Side-chain replacements in a minibinder against YbfI

The target is YbfI, a putative helix-turn-helix transcriptional regulator from Bacteroidota. Its binding site is mostly helical and mixes aromatic and aliphatic side chains with lysines and arginines.

The target sequence, which may be one domain of the protein, is: MNFYKKEILRIKDDCYSNQWQIDTVIGLKNYIDNNFQENLNLDLFSRIRFVSKYHLLRLFKKYYGQTPNQYLIDKRIEKAKEYIKNGLTISETCYEVGFESLSSFSSLFKRKTGFTPRTYQKSNFR

The starting binder has 64 residues: DEEYDELFDELIDLFEVAHQYGLDTSAIGPLAFAADDEEEKKAIKKVSKSEPKIKKKLKKKINQ

Every verdict on binding here comes from a prediction, and the structures are likewise computed rather than measured.

The binder's first helix supplies most of the starting interface, lying against target Ile8, Ile11, Tyr54, Leu57 and Arg58. Its second helix and the following loop reach target Asn69 and Arg111, while its third helix touches target Phe3, Tyr4, Lys61 and Gln70. Each variant is compared with the parent sequence, meaning the best design up to that point.

I12M, in the first helix, is predicted to improve binding. Binder Met12 rests against target Tyr54, Leu57 and Arg58, just as isoleucine does. Nearby, binder Asp5 gains a salt bridge to target Lys61 and binder Phe8 reaches target Leu57, while binder Glu16 loses its salt bridge to target Arg58. The flexible methionine may let the helix settle differently. This variant becomes the parent sequence.

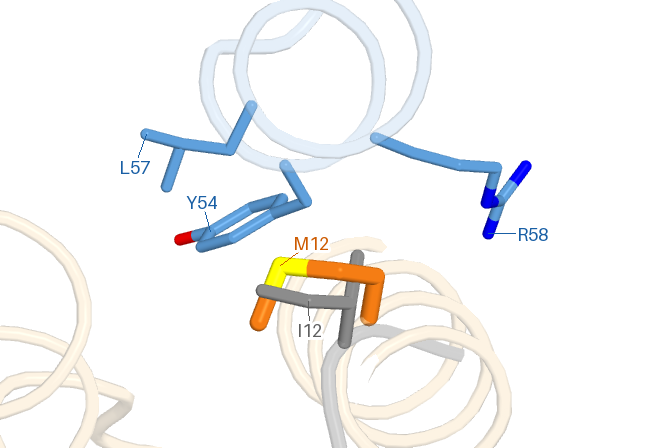
I12M is shown with the old side chain in gray, the new one in orange, and target Tyr54, Leu57 and Arg58 in blue. Dashes in these pictures mark polar contacts in a single prediction; the text goes by what most predictions agree on, which may be fewer bonds.

E16Q+E40H comes out far behind in the prediction. In the parent sequence, binder Glu16 hydrogen bonds to target Ser52, and binder Glu40, in the third helix, pairs with target Lys61. The variant has no reliable modelled position on the target. Removing negative charge beside a basic surface is a plausible cause, although the replacements cannot be judged separately.

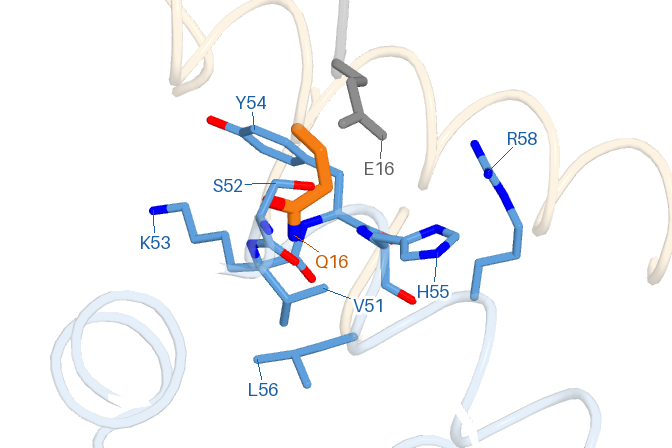
E16Q is overlaid on the parent pose near target Ser52, Tyr54, His55 and Arg58.

E16L+H19V+T25W is predicted to be very harmful. The original residues all touch target Tyr54, and binder Thr25 hydrogen bonds to it from a loop. No dependable pose emerges, perhaps because these hydrophobic replacements sacrifice polar bonds and reshape the space around the ring.

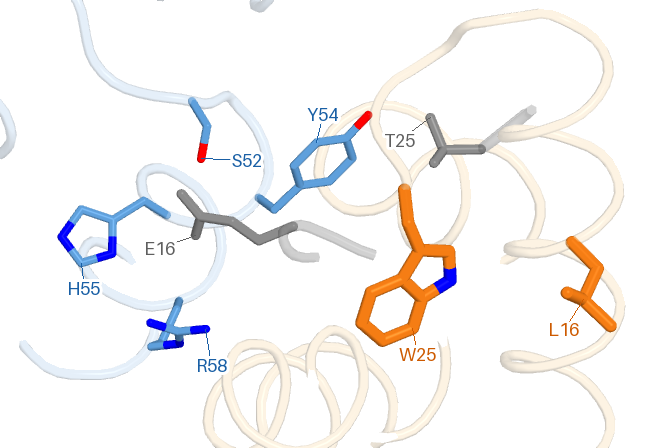
E16L+T25W is overlaid on the parent pose beside target Ser52, Tyr54, His55 and Arg58.

F8L is predicted to destabilize the complex severely. Binder Phe8, in the first helix, lies against target Leu57, Lys61 and Thr67, and with leucine the binder's placement becomes uncertain. Since leucine is also hydrophobic, the size or flat face of the ring probably matters.

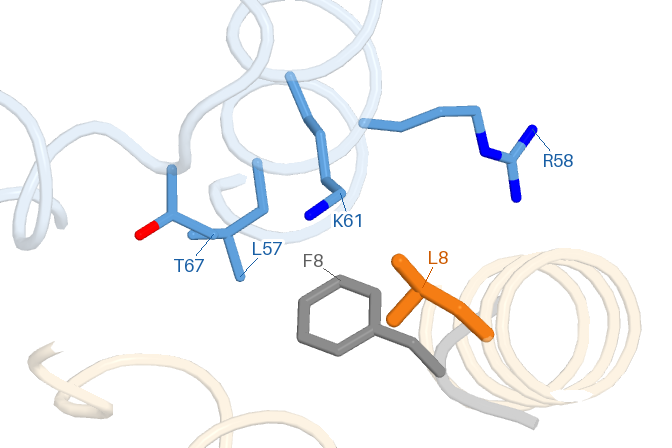
F8L appears with target Leu57, Arg58, Lys61 and Thr67.

F15Y+T25Y+D36L is a much poorer predicted binder. Binder Phe15 and Thr25 originally contact target Tyr54, while binder Asp36 forms a salt bridge with target Arg111. Crowding around the tyrosine or loss of the charge pair could be responsible, but there is no trustworthy pose to inspect.

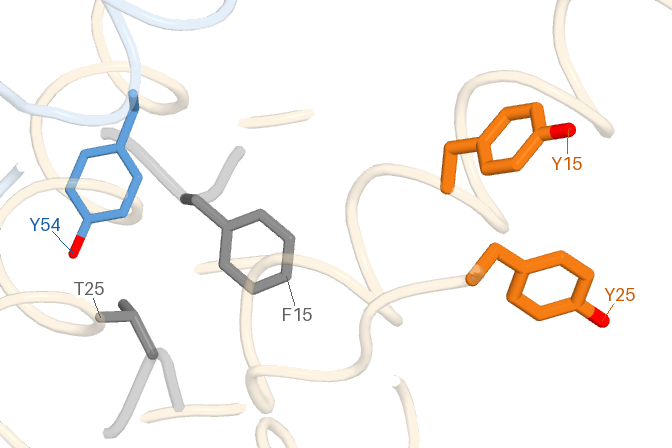
F15Y+T25Y is laid onto the parent pose around target Tyr54.

A34P is predicted to impair binding greatly. Binder Ala34 sits in the loop after the second helix and only grazes target Thr67, Asn69 and Gln70, so its contacts do not explain why the pose becomes unreliable. Proline may restrict the backbone in a way this loop cannot accommodate.

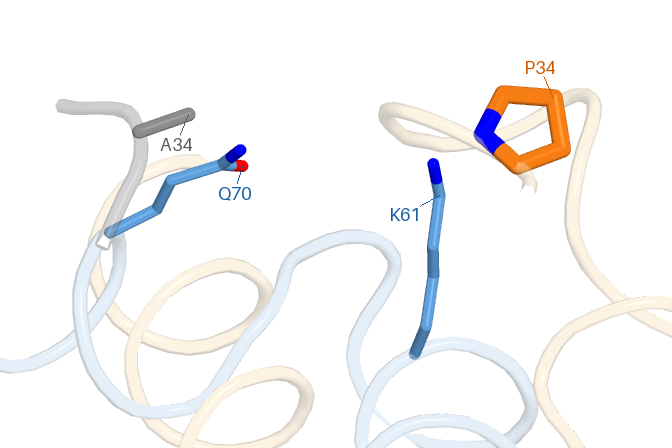
A34P is laid onto the parent pose near target Lys61 and Gln70.

With D5K+F8R, the design falls far behind in the prediction. Binder Asp5 and Phe8 both contact target Lys61 in the parent sequence. The variant cannot be placed with confidence, plausibly because the new positive charges repel that lysine and the aromatic packing is gone.

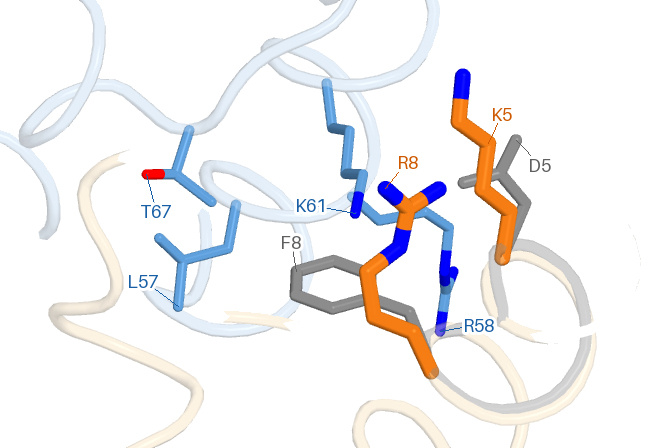
D5K+F8R is overlaid on the parent pose with target Leu57, Arg58, Lys61 and Thr67.

F8L+I28K is also predicted to be very harmful, and its pose is uncertain. Binder Ile28, in the second helix, nestles against target Tyr54 and Leu57, an unpromising place for a charge. However, F8L alone already causes a large setback, so the effect of the lysine is unknown.

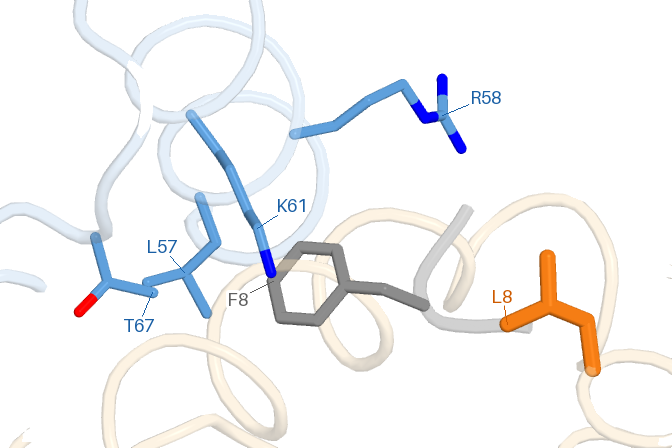
F8L is overlaid on the parent pose beside target Leu57, Arg58, Lys61 and Thr67.

E16D+F33Y+A35D is predicted to stabilize the complex. Binder Asp16 keeps the negative charge and the contacts with target Ser52 and Tyr54. In the second helix, binder Tyr33 retains a backbone hydrogen bond to target Asn69 and adds packing against that residue and target Leu42. In the loop, binder Asp35 trades a backbone bond to target Lys112 for a hydrogen bond to target Asn69 and contact with target Ile73 and Leu108. This broader footprint may explain the gain, though no single replacement can be credited. All three enter the parent sequence.

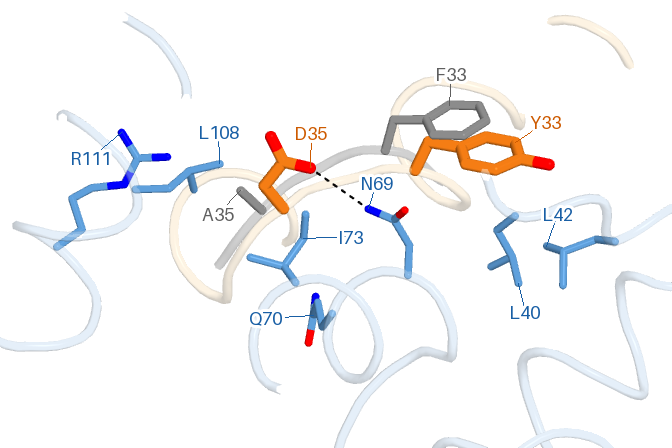
F33Y+A35D is shown among target Leu42, Asn69, Ile73 and Leu108.

E40F gives a poorer predicted binder. Binder Phe40 leans on target Lys61 and Thr67 but gives up the glutamate's salt bridge to that lysine and its hydrogen bond to target Gln70. The new packing apparently does not make up for them.

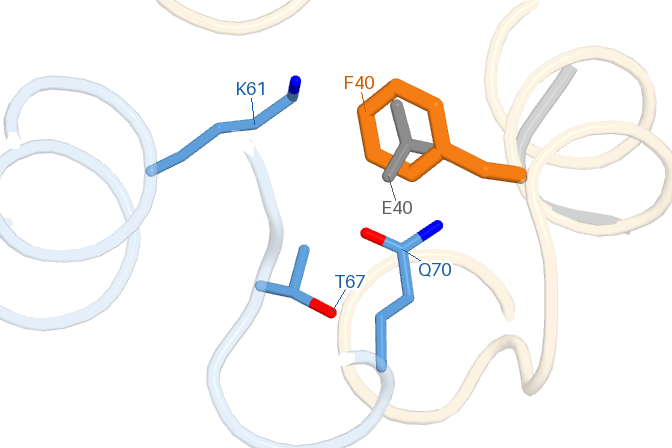
E40F appears beside target Lys61, Thr67 and Gln70.

M12I+G29D comes out far ahead in the prediction. The restored binder Ile12 touches target Tyr54 and Leu57, but not Arg58. In the second helix, where glycine makes no steady contact, binder Asp29 forms a salt bridge with target Lys53, despite lying near the like charge of target Asp43. Binder Asp16 also gains a salt bridge to target Arg58 while losing its bond to target Ser52. Given the earlier preference for methionine, the new aspartate is the likelier contributor, but this variant does not isolate it. Both replacements are carried forward.

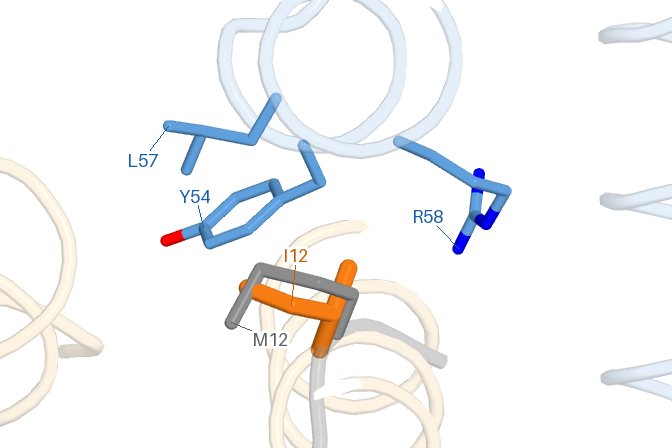
M12I is shown against target Tyr54, Leu57 and Arg58.

Y33S+A34T+L58M is predicted to impair binding severely. In the parent sequence, binder Tyr33 rests on target Leu42 and hydrogen bonds to its backbone, the backbone of binder Ala34 bonds to target Asn69, and binder Leu58 lies against target Phe3 and Tyr4. Losing the tyrosine is one possible reason why no credible pose remains.

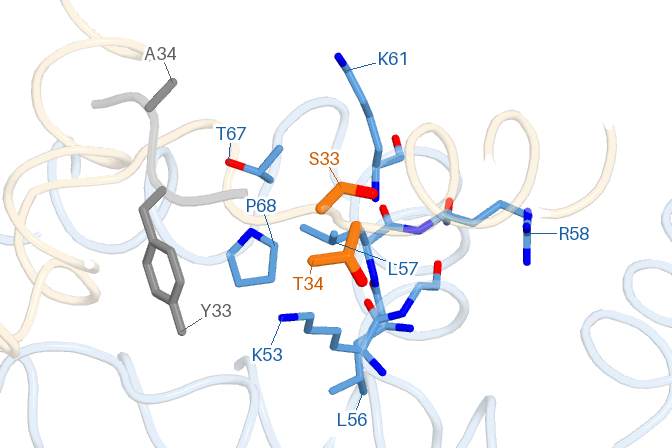
Y33S+A34T is laid onto the parent pose with target Lys53, Tyr54, Leu57, Lys61 and Thr67.

D16I is predicted to be very harmful. By now binder Asp16 touches target Ile11 and Tyr54, hydrogen bonds to target His55 and pairs with target Arg58. Isoleucine cannot supply those polar interactions, and the binder's placement becomes doubtful. This suggests that an acid suits the position better than a branched hydrocarbon.

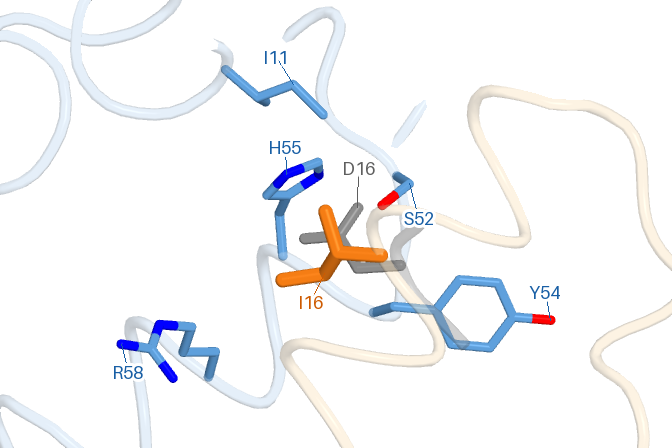
D16I appears among target Ile11, Ser52, Tyr54, His55 and Arg58.

D13Y+I28Y lands far behind in the prediction. Binder Asp13, in the first helix, normally forms salt bridges with target Lys12 and Arg58, while binder Ile28 abuts target Tyr54. With no reliable pose, lost charge and added bulk both remain possible explanations.

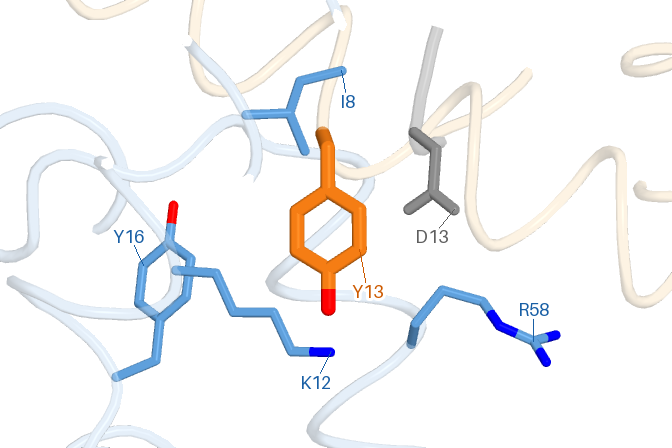
D13Y is shown with target Ile8, Lys12, Tyr16 and Arg58.

H19F is predicted to be harmless, with no clear benefit. Either ring at this first-helix position rests against target Tyr54, suggesting that histidine's polar atoms contribute little. The parent sequence keeps His19.

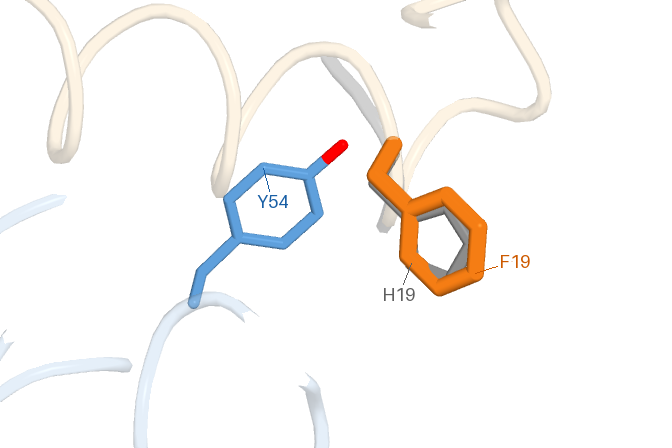
H19F is drawn next to target Tyr54.

D29L is predicted to destabilize the complex greatly. Binder Leu29 finds no lasting contact, and the salt bridge to target Lys53 disappears. Farther away, binder Asp13 loses its pairing with target Lys12. The aspartate's attraction to the lysine therefore seems to outweigh any repulsion from target Asp43.

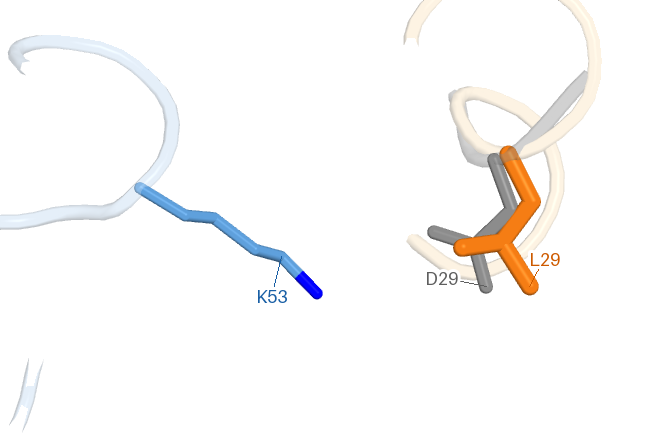
D29L is drawn next to target Lys53.

D13Q+E38Q+K59F is a far poorer predicted binder. Binder Gln13 touches target Ile8 and Arg58 but cannot form salt bridges. In the third helix, binder Gln38 loses the charge pair with target Arg111, and binder Phe59 only brushes target Tyr4, whereas the lysine lies against target Phe3. Neutralizing the acids is a likely cause, though the effects are entangled.

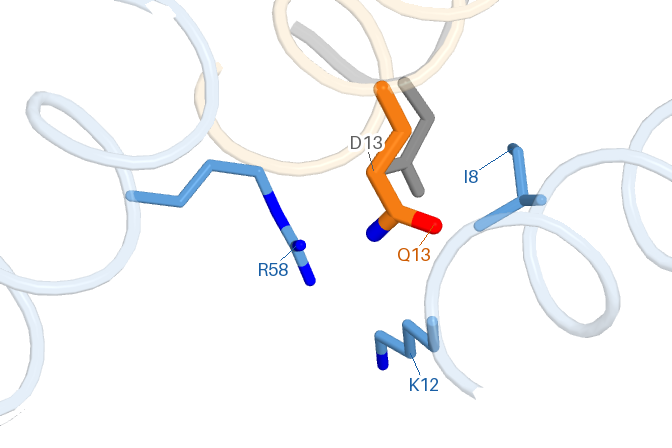
D13Q appears with target Ile8, Lys12 and Arg58.

E40R is predicted to impair binding sharply. Binder Arg40 scarcely contacts target Lys61 and Gln70, the glutamate's partners, and a new salt bridge from binder Asp9 to that lysine does not compensate. Together with E40F, this suggests that removing the negative charge is costly and reversing it costlier.

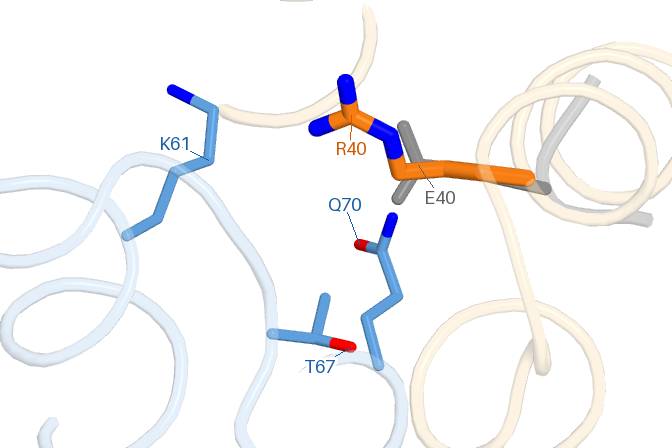
E40R is shown beside target Lys61, Thr67 and Gln70.

D13N+Q20R+A34L comes out far behind in the prediction. It neutralizes the binder acid facing target Lys12 and Arg58, puts a charge where binder Gln20 meets target Ile11, and enlarges a loop residue beside target Asn69. Any of these could contribute, and the pose is too uncertain to tell.

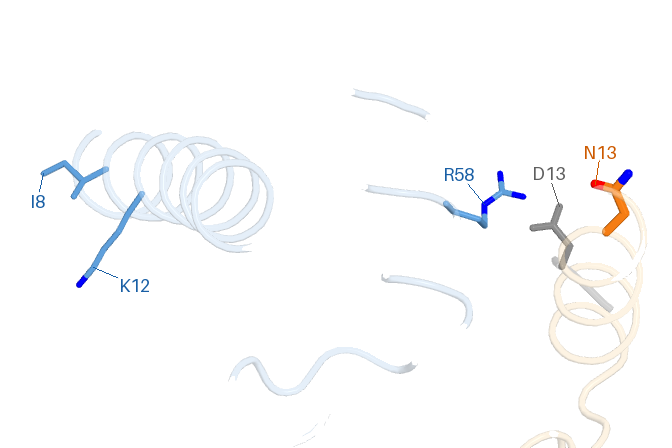
D13N is drawn with target Ile8, Lys12 and Arg58.

The best design overall is E16D+G29D+F33Y+A35D, with binder position 12 back at isoleucine. It is a far better predicted binder than the start, and its interface is modelled with confidence.

Its sequence is: DEEYDELFDELIDLFDVAHQYGLDTSAIDPLAYADDDEEEKKAIKKVSKSEPKIKKKLKKKINQ

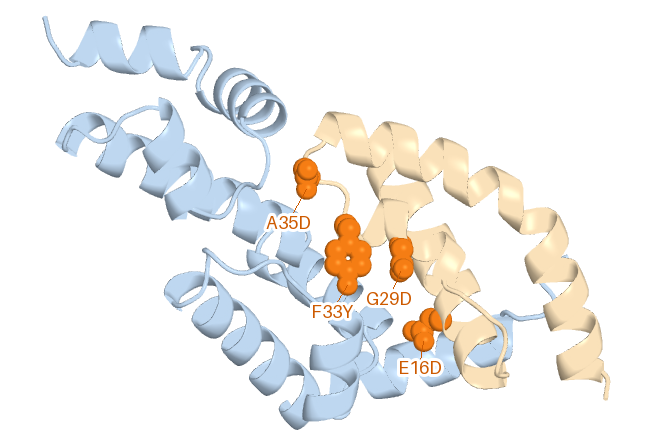
The final complex shows the target in pale blue and the binder in pale orange, with side chains that differ from the start as orange spheres.

Against this target, the predictions favor acidic side chains facing the basic residues of the site. Binder Asp13 pairs with target Lys12 and Arg58, binder Asp16 with target Arg58, binder Asp29 with target Lys53, binder Asp5 and Glu40 with target Lys61, and binder Asp36 and Glu38 with target Arg111. The evidence is clearest at binder positions 16, 29 and 40, where single replacements isolate the effect.

The predictions also favor phenylalanine at binder position 8 and a close fit around target Tyr54 from binder Ile12, Phe15, Thr25 and Ile28, with either histidine or phenylalanine at position 19. Binder Tyr33 and Asp35, favored as part of a group, extend the interface toward target Leu42, Ile73 and Leu108. The changes to avoid, as modelled, are neutralizing or reversing the paired acids, shrinking binder Phe8 to leucine, and placing proline at binder position 34.